Mutations at the interface between an antibody Fv and a C-type lysozyme inhibitor domain-containing protein

The target was the C-type lysozyme inhibitor domain-containing protein from Hyphomicrobiales.

Target sequence: MAVLTLVCGCVDEPKRAPAPAVTNVAAAPSVAGVYDCAEDGRIQVDLTGAGIRVTEADGSVLELPASPPGQQTRFGEGVSAIVIEGREALYMRGRREPWTCTR

Starting antibody Fv, with each chain numbered sequentially: VH: EVQLVESGGGLVQPGGSLRLSCAASGFTSNLDGTHWVRQAPGKGLEWVASIWPALGSTYYADSVKGRFTISADTSKNTAYLQMNSLRAEDTAVYYCARRYGGSGGGQLDYWGQGTLVTVSS VL: DIQMTQSPSSLSASVGDRVTITCRASQSIGSYLAWYQQKPGKAPKLLIYSASNLQSGVPSRFSGSRSGTDFTLTISSLQPEDFATYYCQQYYDQVSYTFGQGTKVEIK

Backbone model:
Amino acid sequence: MAVLTLVCGCVDEPKRAPAPAVTNVAAAPSVAGVYDCAEDGRIQVDLTGAGIRVTEADGSVLELPASPPGQQTRFGEGVSAIVIEGREALYMRGRREPWTCTR
Amino acid sequence: EVQLVESGGGLVQPGGSLRLSCAASGFTSNLDGTHWVRQAPGKGLEWVASIWPALGSTYYADSVKGRFTISADTSKNTAYLQMNSLRAEDTAVYYCARRYGGSGGGQLDYWGQGTLVTVSS
Amino acid sequence: DIQMTQSPSSLSASVGDRVTITCRASQSIGSYLAWYQQKPGKAPKLLIYSASNLQSGVPSRFSGSRSGTDFTLTISSLQPEDFATYYCQQYYDQVSYTFGQGTKVEIK
């Protein structure tokens, strides 16, 4: 098994600035990626410092903190939430029908 | 094979209680919602309640709110409908239903066979 | 709650006829609408989801369409096995999933 090495730090780099510092961060968290929500389109899930960012096909963005903090399966704020188990996500946006999505 | 099987129906007097079960098998996702839909004799379909265990969310029709409680035991792949303070108008065939292998939870592509609840003196 | 007004309540038709059933939502529900077929003594069967998407295994003579809050189920050429009751259902508002009143399609 190849050993993953941490790559240090996210340096905020301008375009065409010096190459960012490379960090050997442990394996990317399993939750980030593109999830297929079938007829509802795709969502992009990206990690943030305190949670995740969900970008919908229409460009809408929803940032959700980990709830509770310190885990990567449940994220929510107010009436919006996402629960991720393995390759599946259940994504609720307010009162509307939740989306079941897969990656 | 994907299946939903309801049980627990029967004859009960007004004011009584029953607990219905919806046993699921063959489903590969733990995130889908489970729904109860009822149909009074000779009448149409009426949504009753829904549960989304992964979200911790439950929803009820106004006609049953405060009297019925939906719950789930995910380790048994079973949803329950606790029906209290039953009335004659609750007489119906009760179906459980789920979305399988797709988006959303409200369109219902799997249904059980139904279990009859009769509320009568 | 979102009300679904379905029409007609019943109709008589012959094999080969084109049949059209409509539902109107009391408010915008996007395309979050399903159509079901139910035969006596049986559970409902999903035909159409997302207003116009045909469920797997459902014959192509069934189709669905949307215009604003008006939704239509069409059977292009009625077959003997299509005599049943049809229901629409909105699943936009997770607080109330409401069905239309049903349309019974009977043999003429």

The structures and binding outcomes described here were all computed, and none was measured.

1. The first variant carried light Tyr32→Phe/light Tyr49→Asn. In the starting design, Tyr32 in CDR-L1 hydrogen-bonded to target Asp40, and Tyr49, a framework residue, packed against target Glu39. Binding of this binder to the target, given both mutations, was predicted to drop, so the starting design remained the running best. Phe32 still packed against Asp40 but made no hydrogen bond, and Asn49 had little contact with Glu39. The salt bridge from light Asp93 to target Arg95 was also lost, while heavy Arg99 gained a hydrogen bond to target Thr100. A likely reason is that phenylalanine lacks the hydroxyl group with which tyrosine can answer a charged partner, although the two mutations were not separated.

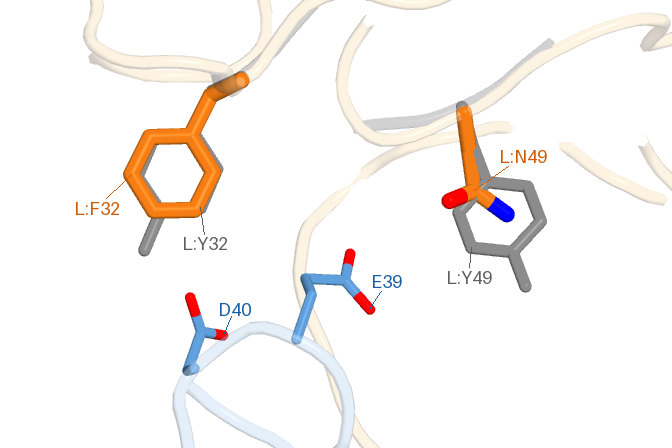
Close-up of light Tyr32→Phe/light Tyr49→Asn near target Glu39 and Asp40, with the old side chains in gray, the new ones in orange and the target's residues in blue. In every panel, a dashed line is a polar contact in that particular model; the text counts only contacts that most of the models share.

2. The second variant combined heavy Ser29→Leu with light Tyr97→Trp. Ser29, in CDR-H1, had hydrogen-bonded to target Glu88, and Tyr97, in CDR-L3, to target Glu97. The pair was best thought of as a severe predicted downgrade to binding, and it was set aside. The model gave no trustworthy placement of the complex, so no new contacts could be read. Leucine has no polar side-chain group to offer Glu88, which may have contributed, but the share of each mutation is unknown.

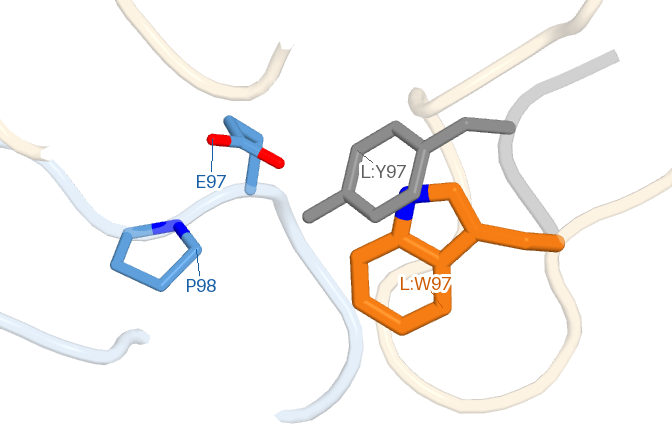
Close-up of light Tyr97→Trp near target Glu97 and Pro98.

3. Next came heavy Asn30→Ser/heavy Gly101→Ala. Asn30, in CDR-H1, had made only slight contact with target Glu85 and Glu88, and Gly101, in CDR-H3, had no steady contact with the target. On this target the pair was a probable improvement by prediction, and it became the running best. Ser30 hydrogen-bonded to Glu85, while Ala101 packed against target Thr100 and hydrogen-bonded to it through its backbone. Nearby, heavy Arg99 formed a salt bridge with target Glu97 and a hydrogen bond to the backbone of target Pro98, and light Gln94 gained one to the backbone of target Arg96. These added polar contacts probably account for the gain, without showing which mutation mattered more.

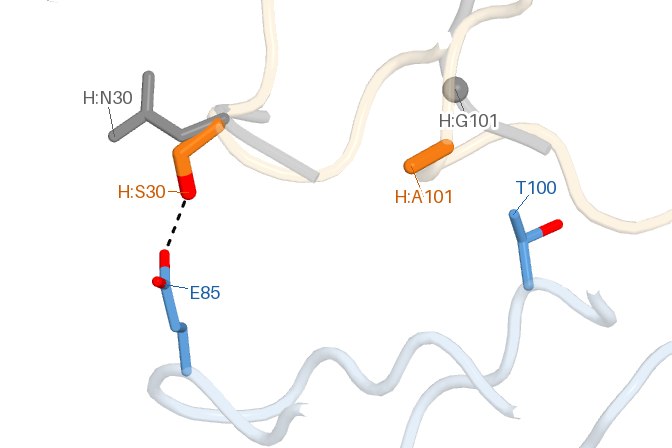
Close-up of heavy Asn30→Ser/heavy Gly101→Ala near target Glu85 and Thr100.

4. Light Gln94→Asp was then tried alone. Gln94, in CDR-L3, hydrogen-bonded through its side chain to the backbones of target Gly94 and Arg96, paired backbone to backbone with target Arg95, and packed against both arginines. The predictions placed the variant far below the running best, which was kept. No dependable pose was obtained. A negative charge might have been expected to suit the neighboring arginines, so the known contacts do not explain the size of this loss.

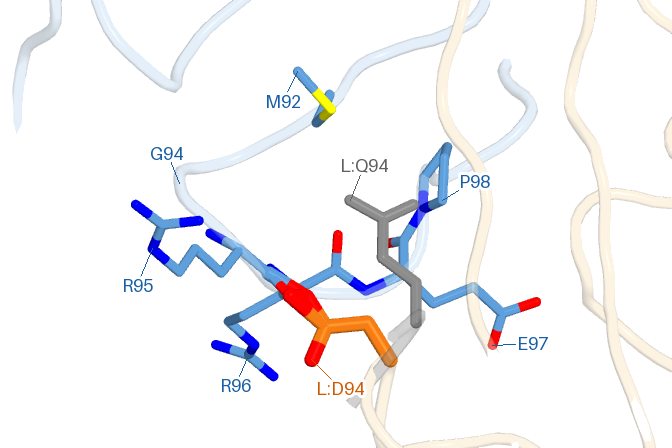
Close-up of light Gln94→Asp near target Met92, Gly94, Arg95, Arg96, Glu97 and Pro98.

5. The following variant joined heavy Leu31→Thr to light Tyr91→Gly. Leu31, in CDR-H1, packed against target Val83, Glu85, Glu88, Ala89 and Leu90, and Tyr91, in CDR-L3, against target Glu97. As I read the predictions, the pair was a heavy loss for binding, and it was not carried forward. The complex could not be placed with confidence. Both mutations remove side-chain bulk, threonine also being less hydrophobic than leucine, so lost packing is a reasonable explanation that cannot be assigned to either site alone.

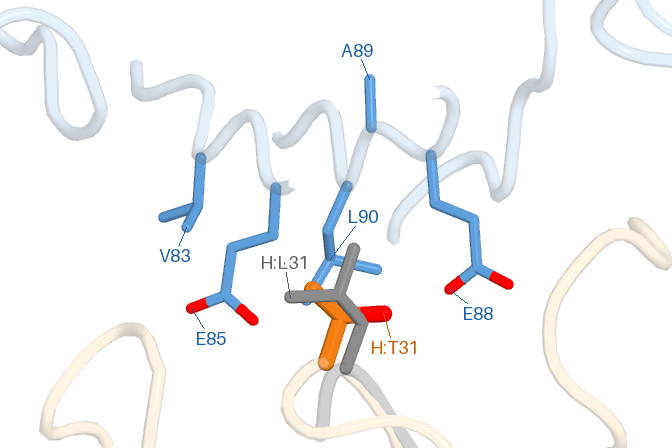
Close-up of heavy Leu31→Thr near target Val83, Glu85, Glu88, Ala89 and Leu90.

6. Heavy Arg99→Trp/light Gln94→Asp followed. Arg99, in CDR-H3, held a salt bridge with target Glu97, a hydrogen bond to the backbone of Pro98 and packing against Thr100; Gln94 had the contacts described in the fourth variant. Binding, given this pair, was predicted to drop sharply, and the running best stood. Again no reliable pose emerged. Tryptophan cannot replace arginine's positive charge opposite Glu97, but Gln94→Asp had already failed by itself in the predictions, so the effect of Trp99 remains unresolved.

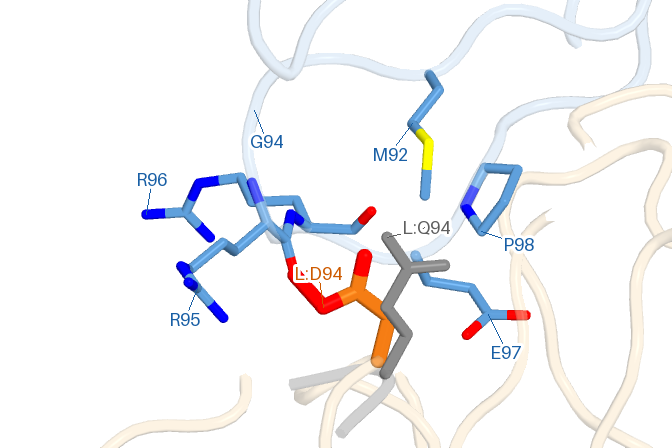
Close-up of light Gln94→Asp near target Met92, Gly94, Arg95, Arg96, Glu97 and Pro98.

7. Heavy Ser30→Arg/light Val95→Pro was tested next. Ser30 hydrogen-bonded to target Glu85, and Val95, in CDR-L3, packed against target Arg95. The pair was best thought of as a neutral change for predicted binding, and it was not adopted. Arg30 packed against Glu85 and formed a salt bridge with it, as its positive charge allows. Pro95, however, had little contact with Arg95, light Gln94 lost its packing there and its hydrogen bond to the backbone of Gly94, and heavy Ala101 lost its backbone hydrogen bond to Thr100. The gain and the losses may have offset each other.

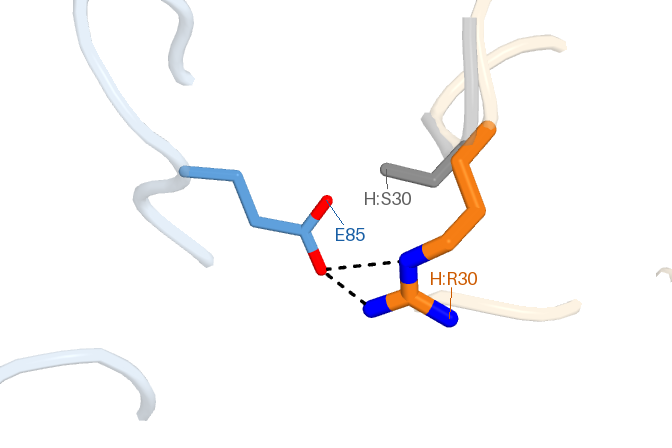
Close-up of heavy Ser30→Arg near target Glu85.

8. Light Tyr92→Trp/light Asp93→Tyr changed two neighbors in CDR-L3. Tyr92 packed against target Arg96 and paired backbone to backbone with Glu97, while Asp93 formed a salt bridge with target Arg95. On this target the pair was a probable impairment by prediction, and the running best was unchanged. Trp92 made no steady contact, and Tyr93 only brushed Arg95 and Glu97. Light Tyr32 lost a hydrogen bond to Arg96, and Gln94 lost its hydrogen bond to the backbone of Gly94 and its backbone pairing with Arg95. Part of the loss probably reflects tyrosine's lack of a negative charge to meet Arg95.

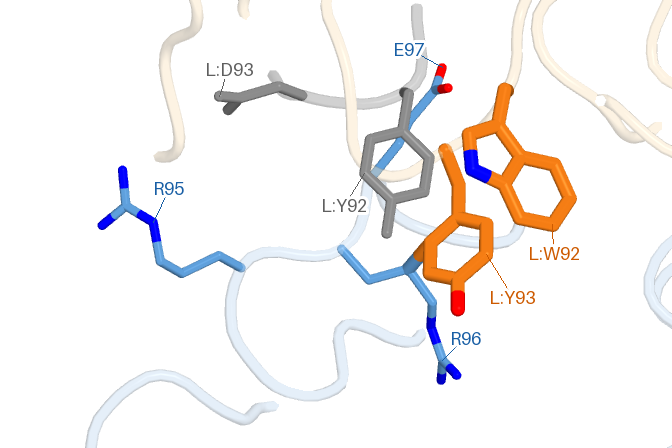
Close-up of light Tyr92→Trp/light Asp93→Tyr near target Arg95, Arg96 and Glu97.

9. Heavy Gly105→Arg was paired with light Ser50→Lys. Gly105, in CDR-H3, lay in slight contact with target Glu39 and Thr100, and Ser50, in CDR-L2, packed against Glu39. The predictions placed the variant level with the running best, and it was not carried forward. Lys50 formed a salt bridge with target Asp40, but Arg105 made only slight contacts, with Ala38, Glu39 and Thr100. Elsewhere, heavy Leu55 gained a backbone hydrogen bond to Arg74, light Tyr32 exchanged a hydrogen bond to Arg96 for one to Trp99, light Gln94 packed against Met92, and heavy Ala101 lost its backbone hydrogen bond to Thr100. These mixed changes are consistent with no net effect.

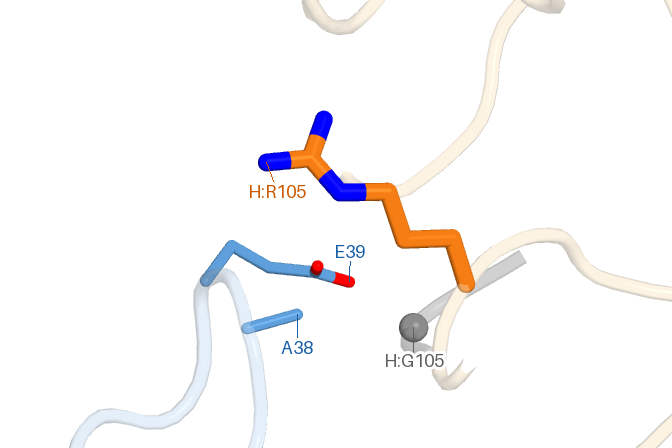
Close-up of heavy Gly105→Arg near target Ala38 and Glu39.

10. Heavy Ser30→Asn/heavy Leu31→Glu altered adjacent CDR-H1 residues. Ser30 hydrogen-bonded to target Glu85, and Leu31 packed against Val83, Glu85, Glu88, Ala89 and Leu90. As I read the predictions, this was a heavy loss for binding, and the pair was rejected. No confident placement was found. Asn30 was the starting residue and had been compatible with a modelled complex, so suspicion falls on Glu31, whose negative charge would sit poorly near Glu85 and Glu88; no variant isolated it.

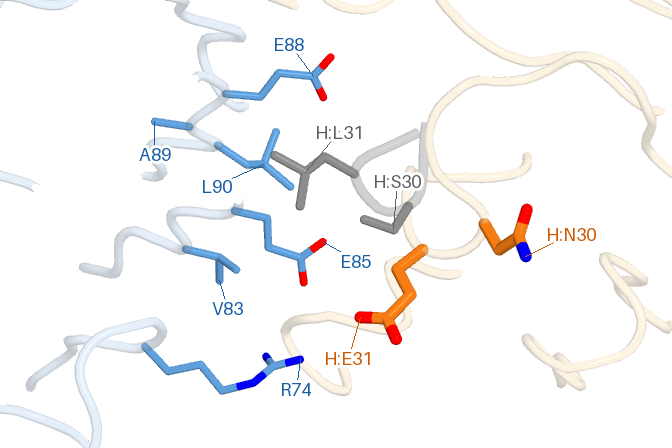
Close-up of heavy Leu31→Glu/heavy Ser30→Asn near target Arg74, Val83, Glu85, Glu88, Ala89 and Leu90.

11. Heavy Arg99→Lys/light Gln94→Ser returned to two positions already examined. Arg99 bound Glu97, the backbone of Pro98 and Thr100, and Gln94 bound the stretch from Gly94 to Arg96. Binding, given this pair, was predicted to rise, and the variant became the running best. Lys99 kept all of arginine's contacts. Ser94 kept the backbone pairing with Arg95 and the packing against Arg96, and its side chain hydrogen-bonded to the backbone of Arg95. Heavy Gly105 gained backbone hydrogen bonds to Thr100, while Ala101 lost its own. The retained positive charge at 99 and a small, neutral polar residue at 94 probably suited their surroundings.

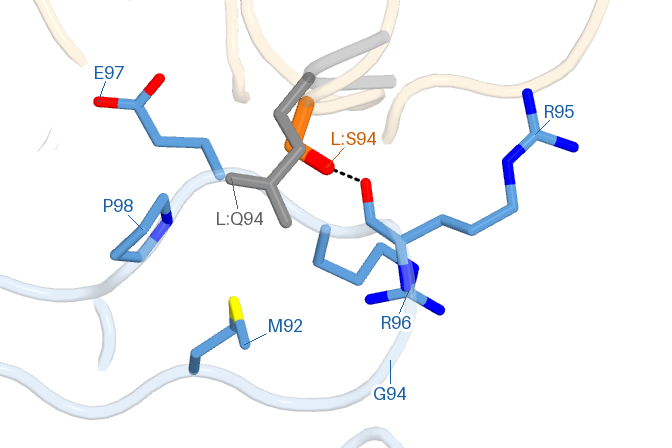
Close-up of light Gln94→Ser near target Met92, Gly94, Arg95, Arg96, Glu97 and Pro98.

12. Heavy Ser57→Val/light Tyr32→Arg came next. Ser57, in CDR-H2, had slight contact with target Met92, and Tyr32 now packed against Asp40. The pair was best thought of as a predicted upgrade to binding, and it replaced the running best. Val57 packed against Met92, and Arg32 formed a salt bridge with Asp40. Light Tyr91 gained a hydrogen bond to Glu39, while heavy Trp52 lost packing against Glu97. Hydrophobic contact at Met92 and opposite charge at Asp40 are both plausible sources of the gain, in unknown proportion.

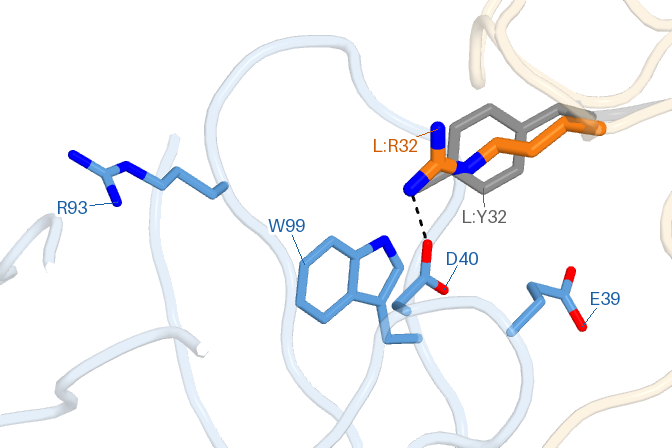
Close-up of light Tyr32→Arg near target Glu39, Asp40, Arg93 and Trp99.

13. Heavy Gly102→Tyr was a single mutation in CDR-H3, where Gly102 had only slight contact with target Arg87, Glu88 and Thr102. On this target it was a probable impairment by prediction, and it was dropped. Tyr102 did gain contacts, hydrogen-bonding to Glu88 and packing against Glu88 and Thr102. Its neighbors paid for them: Lys99 exchanged its salt bridge with Glu97 for a hydrogen bond to Thr100, Ala101 lost its packing against Thr100, and Gly105 lost its backbone pairing there. The bulk of tyrosine probably disturbed the rest of the loop.

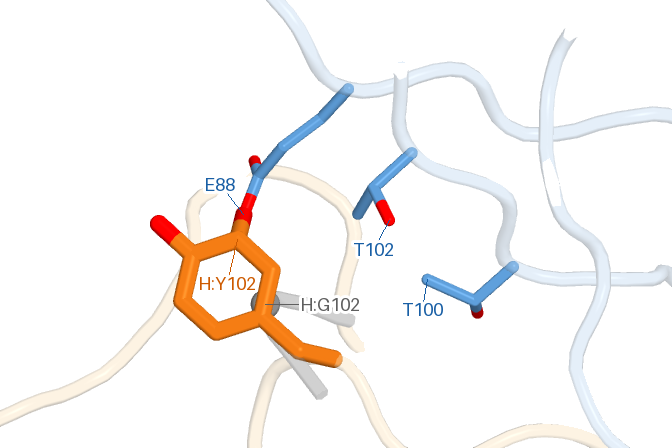
Close-up of heavy Gly102→Tyr near target Glu88, Thr100 and Thr102.

14. Heavy Lys99→Arg/light Arg32→Asp followed. Lys99 held a salt bridge with Glu97 and packed against Thr100, and Arg32 held a salt bridge with Asp40. The predictions placed the variant far below the running best, which was retained. The binder shifted on the target. Arg99 kept the salt bridge and hydrogen-bonded to the backbone of Pro98, but Asp32 lay close to the like-charged Asp40, despite a new salt bridge with Arg96. Gly105 lost its backbone hydrogen bonds to Thr100, and light Tyr91 its bond to Glu39; new contacts from light Asn53, Tyr92 and Tyr97 did not compensate. Repulsion at Asp40 is the likeliest cause, though the mutations were not separated.

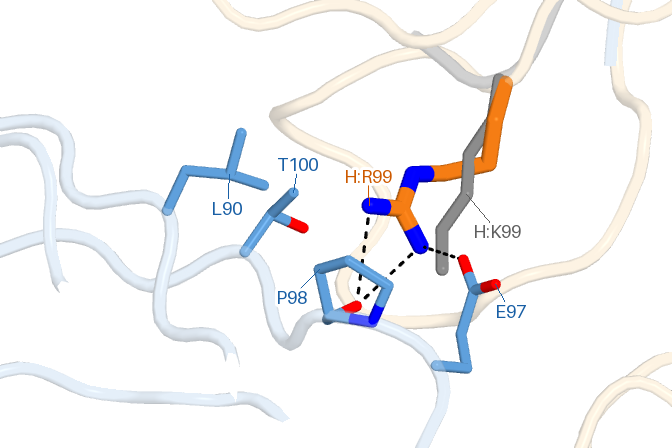
Close-up of heavy Lys99→Arg near target Leu90, Glu97, Pro98 and Thr100.

15. Heavy Tyr59→Phe/light Tyr49→Trp was then examined. Tyr59, in CDR-H2, had slight contact with target Met92, and Tyr49 had slight contact with Glu39. As I read the predictions, the pair was a non-event for binding, and it was not adopted. Phe59 touched Met92 as lightly as before, Trp49 packed against target Ala38, and light Asp93 lost its salt bridge with Arg95. The new aromatic contact may have balanced that loss.

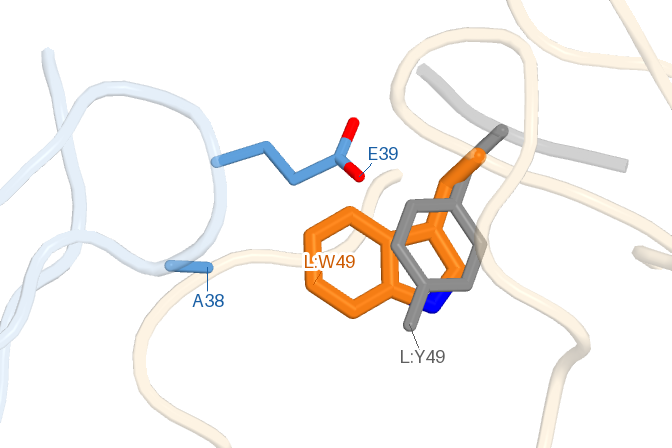
Close-up of light Tyr49→Trp near target Ala38 and Glu39.

16. Heavy Ser103→Arg changed a CDR-H3 residue that had no steady contact with the target. Binding, given this mutation, was predicted to rise, and the variant became the running best. Arg103 itself made only slight contact with target Thr102. In the light chain, Tyr49 packed against Glu39 again, while Tyr91 lost its hydrogen bond to the same residue. These small changes do not explain the gain.

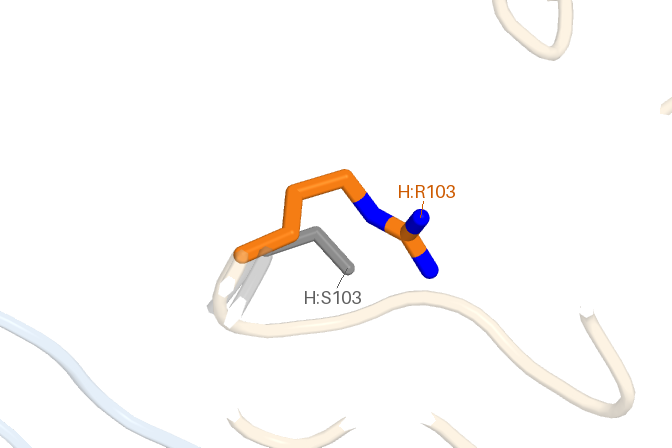
Close-up of heavy Ser103→Arg, with no target residue close enough to be drawn.

The last variant was therefore the overall best, and it was predicted to bind far better than the starting design. It carried heavy Asn30→Ser, Ser57→Val, Arg99→Lys, Gly101→Ala and Ser103→Arg, with light Tyr32→Arg and Gln94→Ser.

Final sequence: VH: EVQLVESGGGLVQPGGSLRLSCAASGFTSSLDGTHWVRQAPGKGLEWVASIWPALGVTYYADSVKGRFTISADTSKNTAYLQMNSLRAEDTAVYYCARKYAGRGGGQLDYWGQGTLVTVSS VL: DIQMTQSPSSLSASVGDRVTITCRASQSIGSRLAWYQQKPGKAPKLLIYSASNLQSGVPSRFSGSRSGTDFTLTISSLQPEDFATYYCQQYYDSVSYTFGQGTKVEIK

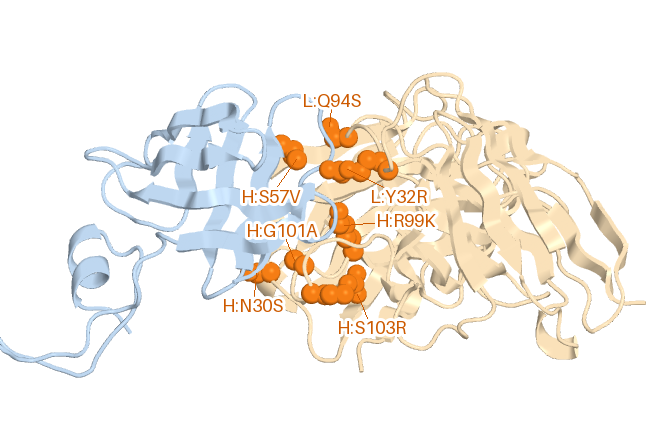
The whole final complex, with the target in pale blue, the binder in pale orange and the side chains that differ from the start as orange spheres.

What this target wants from a binder

The predictions favor a hydrophobic heavy-chain surface against target Leu90, Met92 and Pro98, supplied by Trp52, Leu55 and Val57. Leu31 extends it over Val83 and Ala89; threonine and glutamate there both appeared in failed pairs, so leucine is the safer choice. Beside it, Ser29 and Ser30 offer small polar side chains to Glu88 and Glu85. Arginine at 30 also met Glu85, without a net gain.

Charge should be matched site by site. Heavy position 99 favors lysine or arginine opposite Glu97, and light position 32 favors arginine opposite Asp40, where aspartate should be avoided. Light Asp93 suits Arg95, although its salt bridge was also lost in a variant that held level. Light position 94 favors a small, neutral polar residue such as serine; aspartate failed there even alone.

In CDR-H3, Ala101 and Gly105 lie against Thr100, and Gly102 is best left small, since tyrosine cost more than its own contacts returned. Arginine at 103 was favored for reasons the contacts do not reveal. At light position 49, an aromatic residue appears preferable to asparagine, though that evidence comes only from paired mutations.